Mutations in a nanobody modelled against coatomer subunit zeta

The target was coatomer subunit zeta from Tetraselmis sp. GSL018, a component of the COPI vesicle coat. The binder was a 125-residue nanobody.

Target sequence: MEFGRIHCILLSTRSGQILVERFHDTLTNEAKSEIRAAMYSASTSVVQNLPEDSEHVFGYGDACIVYSPVADIILFLMGSGEYDELMLSSIIRVIKDALKATLKKSPSEAAVCEKYAKVCVTLDEVVNEGVLDMVDPELIRKAVKLKAPGDS

Starting nanobody: QVQLVESGGGVVQPGRSLRLSCAASGSLLSFYLMGWYRQAPGKQRELVASIRGFSGSTNYADSVKGRFTISRDNSKNTMYLQMNSLKPEDTAVYYCYAKKRLGESVSTAEFEDYWGQGTQVTVSS

Backbone model:
């Protein structure tokens, strides 16, 4: 069995502005910049035709990156080993459902910026130190309410 | 185009150490796999050690396990092979190798192989 990790989660605008990033490895600033650049480059090739329920996949080294739009933003997820494209696709849906549950609306750029702390806690409940943890949106919502009670 | 340049080869006595370097023209993280192969006169080229581009997982040939260590410095785009306790049978031309994914598709993975020019390692009395 190959070691697997979820290396990072990134939320960006469709123009490439980073709204939230969660790295689960100790990476140099240079490595983080390379990952951000790879994600942006891949997404701009399809940005004009990113339907709400579409998913896109590309490789970076031996890792796999899946990205999908939600509202006016793009969600990126990167993993390796057991976190292959099928597993990452499942986790993308978990994250989308969790954000909708905790924000009580679609996670637009405006919502993410207004409720930044709640978004970060939500992502950390789903993925704990690079490993998938909580998957039930209602359990996640309750956990987030206890840890980040502000802003509804 | 990816360019790979080896250095650090030479002539050494048995039991001594050498460190090979491979400078790459691009980010090591973006390769699917990098590694070292060697070819002795009259023999086929064989894998010595490899390292996964992003995850950093390593693999070694049985004949070098415990004596050789593959490593890298991602800030310098350089991969290394530390060769300890060298034996005459380690005498070979050592090649830096990289495998890079072509295109963006994961579902139909196509790869391109890149080779350095090689550096001679000679272990003799």

The site centred on target residues V57 to C64, where two strands and their connecting loop lie beside a helix bearing E34 and I35. Numbering is sequential along each chain and follows no antibody scheme. All structures, and all verdicts on whether a mutation helped, hurt or left binding unchanged, came from computation rather than experiment. Mutations were made only in the nanobody, and each design was built on and compared with the baseline, the best design up to that point.

Design 1. L29Y, R101G and E104D together were predicted to be tolerated, leaving binding about level. In CDR1, Y29 kept the leucine's contact with target A31 and also reached Y60. In CDR3, G101 gave up the arginine's contact with target G59, while D104 settled against target F58, which the glutamate had only grazed. Gains and losses may have cancelled, and the starting nanobody remained the baseline.

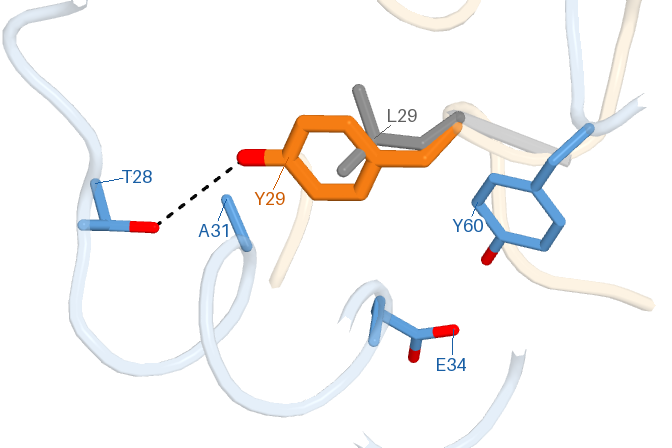
L29Y near target A31, E34 and Y60, with the old side chain in gray, the new one in orange and target residues in blue. In every panel, a dashed line is a polar contact in that particular model; the text goes by what most predictions agree on, which may be fewer bonds.

Design 2. With R52K in CDR2, computed binding went down sharply. R52 had rested against target D62, whereas the lysine variant could not be placed reliably on the target. Since lysine keeps the positive charge, arginine's longer reach or flat guanidinium group may have mattered beside this aspartate.

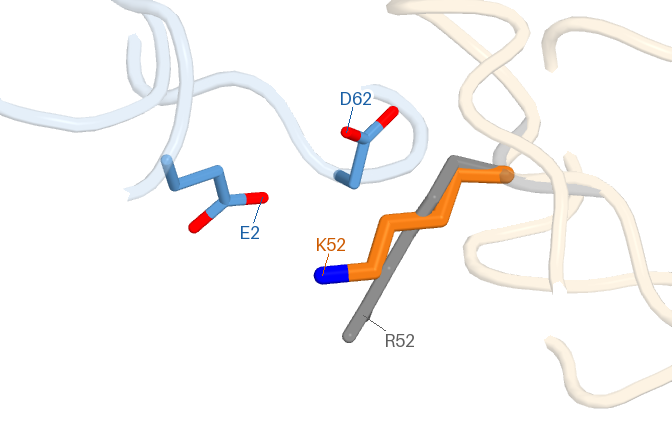
R52K, overlaid on the baseline pose, with target E2 and D62.

Design 3. The combination of F31Y, F54R and E104Q was predicted to be severely damaging. No dependable binding mode emerged. Nanobody F31 and E104 had been marginal to the interface, but F54 in CDR2 had nestled among target H7, I35, Y60, A63 and M78. Putting a charge in that largely hydrophobic pocket was the likeliest cause, although F54R was not tested alone.

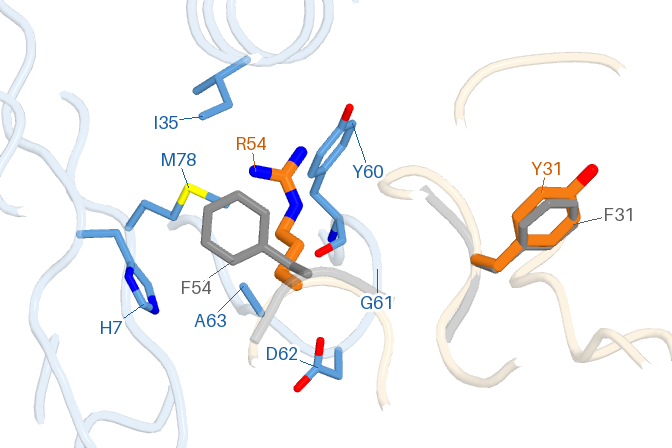
F54R and F31Y, overlaid on the baseline pose, with target H7, I35, Y60 to A63 and M78.

Design 4. S55T in CDR2 outperformed the baseline in silico. Serine had hydrogen-bonded to target D62, with the backbone also taking part. Threonine preserved this bonding and additionally packed against D62, so its extra methyl group probably improved the fit without sacrificing the hydroxyl. This design became the baseline.

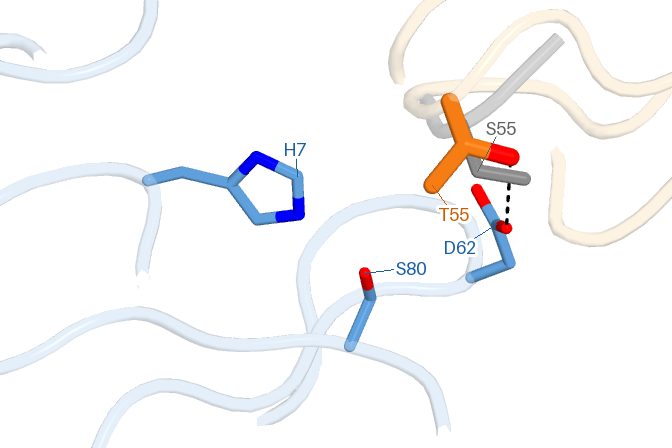
S55T with target H7, D62 and S80.

Design 5. G53K, S57R and S105W lowered computed binding steeply. In CDR2, G53 had lain at the edge of target D62 and S57 had hydrogen-bonded to target E2, while S105 in CDR3 had brushed target V57. The variant had no credible pose. All three replacements added bulk, so crowding was plausible, even though the new positive charges might have suited the acidic neighbours. No single mutation could be blamed.

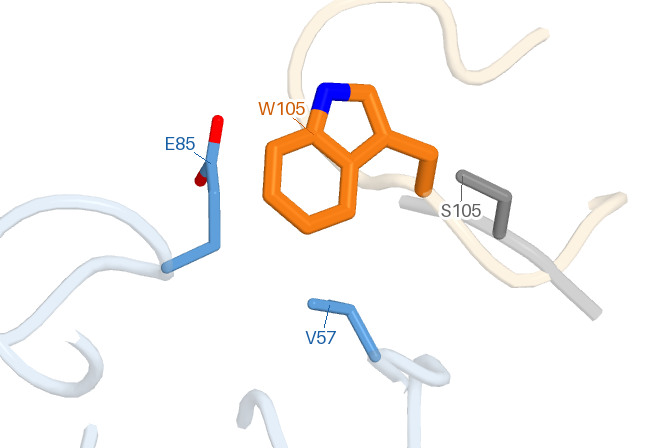
S105W with target V57 and E85.

Design 6. The CDR3 mutations R101L, S105L and V106Y underperformed badly in silico. V106 had sat against target V57, F58, C64 and E85, but tyrosine retained only V57, and the nanobody shifted on the target. L101 merely skimmed target G59, and L105 found no lasting partner. The tyrosine may have been too large for the space valine occupied, though the other mutations could have contributed.

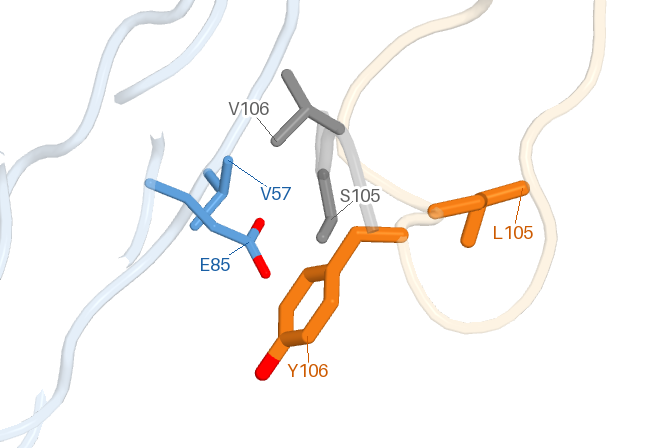
V106Y and S105L near target V57 and E85, with the baseline nanobody overlaid on the new pose.

Design 7. E104F in CDR3 left computed binding essentially unchanged. The glutamate had made only glancing contact with target V57, F58 and G59, and the phenylalanine lay against F58. An aromatic ring was chemically suited to this nonpolar strand surface, but that contact brought no evident gain, and the mutation was not retained here.

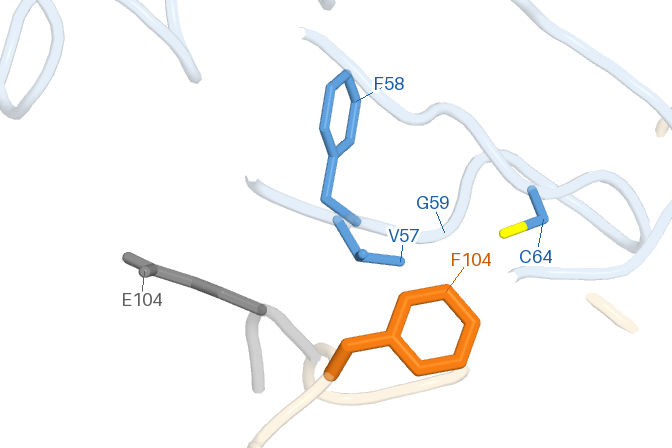
E104F with target V57, F58, G59 and C64.

Design 8. R52N was predicted to be highly damaging. Replacing the arginine beside target D62 with a short, neutral amide left the nanobody without a convincing pose. Together with the lysine result, this suggested that the position needed arginine's particular combination of length, shape and charge.

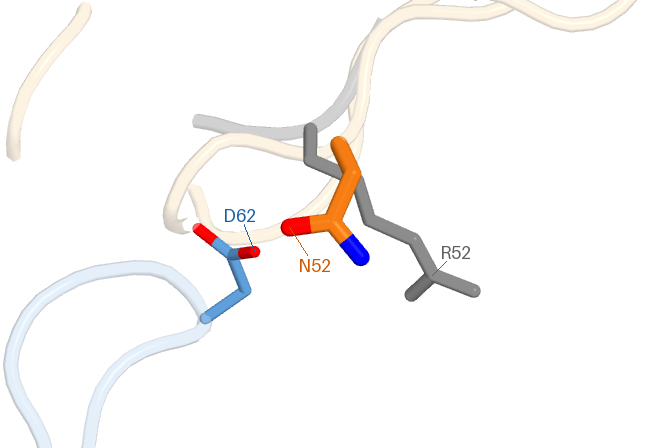
R52N, overlaid on the baseline pose, with target D62.

Design 9. Y32F in CDR1 was predicted to be tolerated. Tyrosine had leaned on target G61 and D62, and phenylalanine kept only the D62 contact. The hydroxyl thus seemed dispensable in this baseline, but removing it offered no advantage, and Y32 stayed.

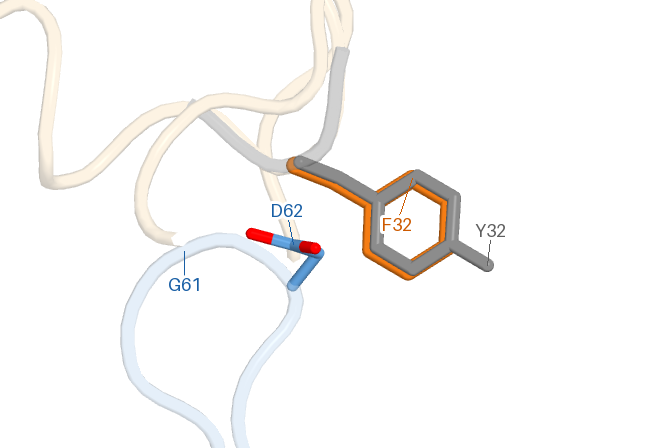
Y32F with target G61 and D62.

Design 10. When S27Y was introduced in CDR1, computed binding went down. The serine's hydrogen bond to target E34 gave way to ring packing against target A31 and E34. Elsewhere, nanobody L29 lost target A31, and both R52 and T55 lost their packing against D62, although T55 gained target S80. The larger side chain appeared to improve local packing at the expense of the fit around D62.

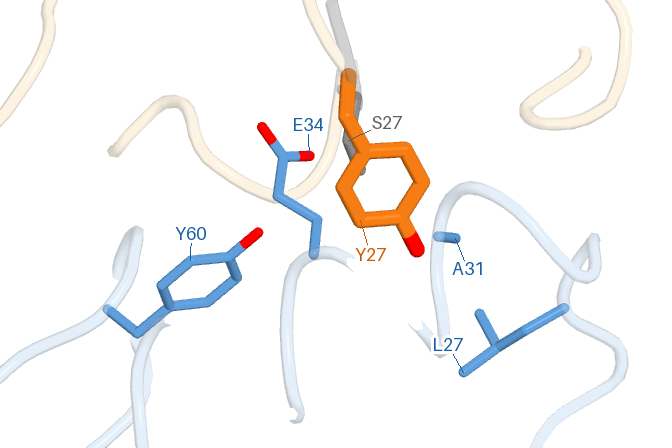
S27Y near target L27, A31, E34 and Y60, with the baseline nanobody overlaid on the new pose.

Design 11. E104F, V106S and T108G in CDR3 were jointly predicted to be advantageous. F104 now spread across target V57, F58, G59 and C64, taking over much of the surface that V106 had covered. Neither S106 nor G108 made persistent contact, and nanobody R101 gained a hydrogen bond to the backbone of target A63. Because E104F alone had been neutral, the gain evidently required one or both of the other mutations. The smaller residue at 106 may have made room for the ring, and glycine may have helped the loop adjust. All three were carried into the new baseline.

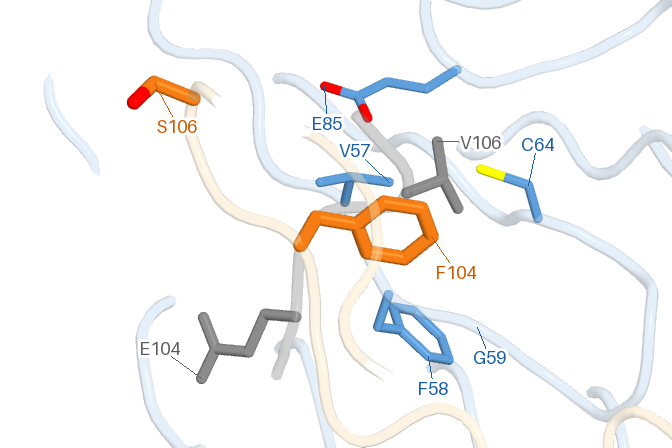
E104F and V106S near target V57, F58, G59, C64 and E85, with the preceding baseline overlaid on the new pose.

Design 12. Y32F, made on this new baseline, sent computed binding far down. Y32 had still rested on target G61 and D62, but the variant yielded no trustworthy pose. The contacts did not explain the contrast with design 9, which suggested that the effect of losing the hydroxyl depended on the rest of the nanobody.

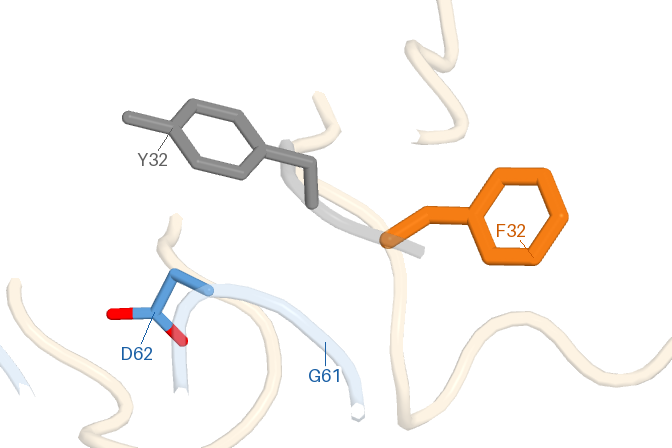
Y32F, overlaid on the baseline pose, with target G61 and D62.

Design 13. L29S, Y32F and S57I performed on a par with the baseline in silico. L29 had packed against target Y60 and formed a main-chain hydrogen bond with G61, whereas S29 only brushed G61. Nanobody S30 also lost its main-chain bond to G61, F32 kept only target D62, and I57 lost the serine's faint contact with target E2. These losses did not account for the tolerance of a design containing Y32F. The baseline was kept.

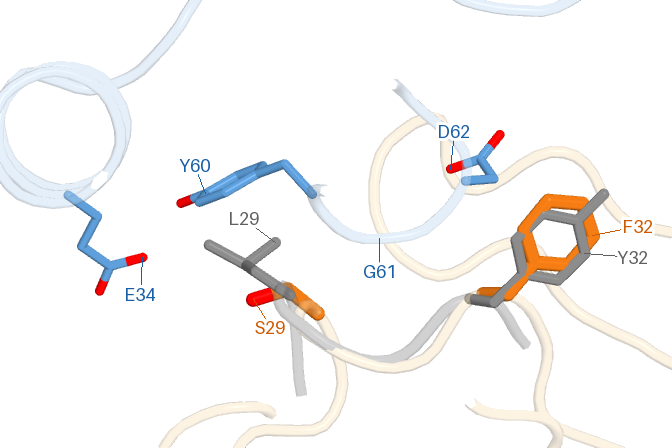
L29S and Y32F with target E34, Y60, G61 and D62.

Design 14. Y32F with L102T and A109S was predicted to be strongly damaging. CDR3 positions 102 and 109 had no stable target contact before or after mutation. F32 lost target G61 and scarcely reached D62, nanobody L29 left target Y60, and S30 lost its main-chain bond to G61. A loosened CDR1 was a possible cause, but design 13 had absorbed similar losses, so the explanation remained uncertain.

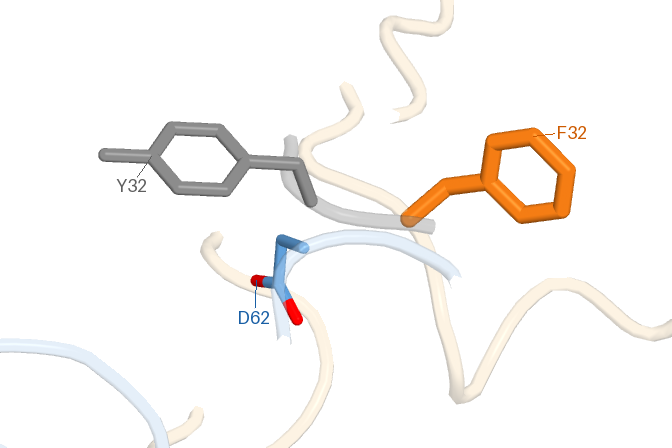
Y32F near target D62, with the baseline nanobody overlaid on the new pose.

Design 15. L29S, T55S and S57I fell far below the baseline in computed binding. S29 kept the main-chain bond to target G61 but lost Y60, and position 57 remained barely in touch with target E2. S55 still hydrogen-bonded to target D62 but no longer packed against it, and a new salt bridge from nanobody R52 to E2 did not compensate. L29S and S57I had been tolerated in design 13, so suspicion fell on T55S, in keeping with design 4, although it was not isolated here.

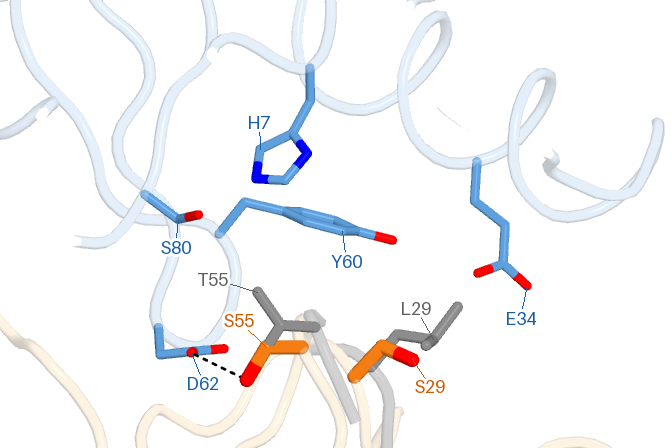
L29S and T55S with target H7, E34, Y60, D62 and S80.

The best design overall was design 11, which carried S55T, E104F, V106S and T108G. It was predicted to bind far better than the starting nanobody, and its interface was modelled with moderate confidence.

Final nanobody: QVQLVESGGGVVQPGRSLRLSCAASGSLLSFYLMGWYRQAPGKQRELVASIRGFTGSTNYADSVKGRFTISRDNSKNTMYLQMNSLKPEDTAVYYCYAKKRLGFSSSGAEFEDYWGQGTQVTVSS

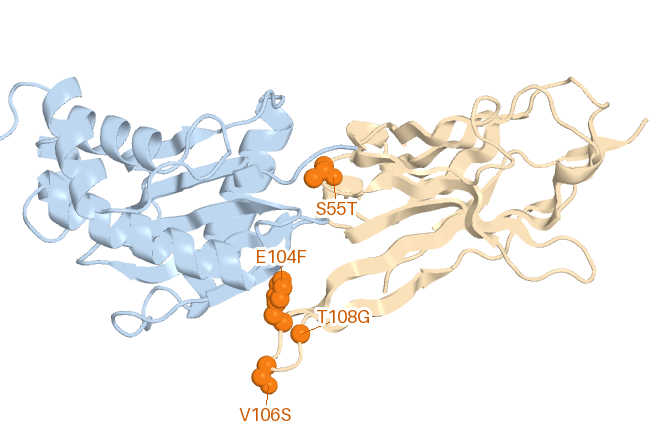
The final complex, with the target in pale blue, the nanobody in pale orange and side chains differing from the start as orange spheres.

The predictions favoured a binder that closely surrounded the target loop from Y60 to A63. In CDR2, this meant arginine at 52 and threonine at 55 against target D62, with a hydrophobic ring at 54 in the pocket formed by target H7, I35, Y60, A63 and M78. In CDR1, positions 29 and 30 bonded to target G61 through their main chains, and the side chain at 29 appeared more forgiving. Tyrosine was the safer choice at 32, since phenylalanine ranged from neutral to very damaging in the models. In CDR3, R101 bonded to the backbone of target A63, and phenylalanine at 104 covered target V57, F58, G59 and C64, bringing a predicted gain when accompanied by small residues at 106 and 108. The predictions argued against lysine or asparagine at 52, tyrosine at 27 and a return to serine at 55. On weaker evidence from combined mutations, they also disfavoured a charge at 54 and bulky side chains at 53, 105 and 106.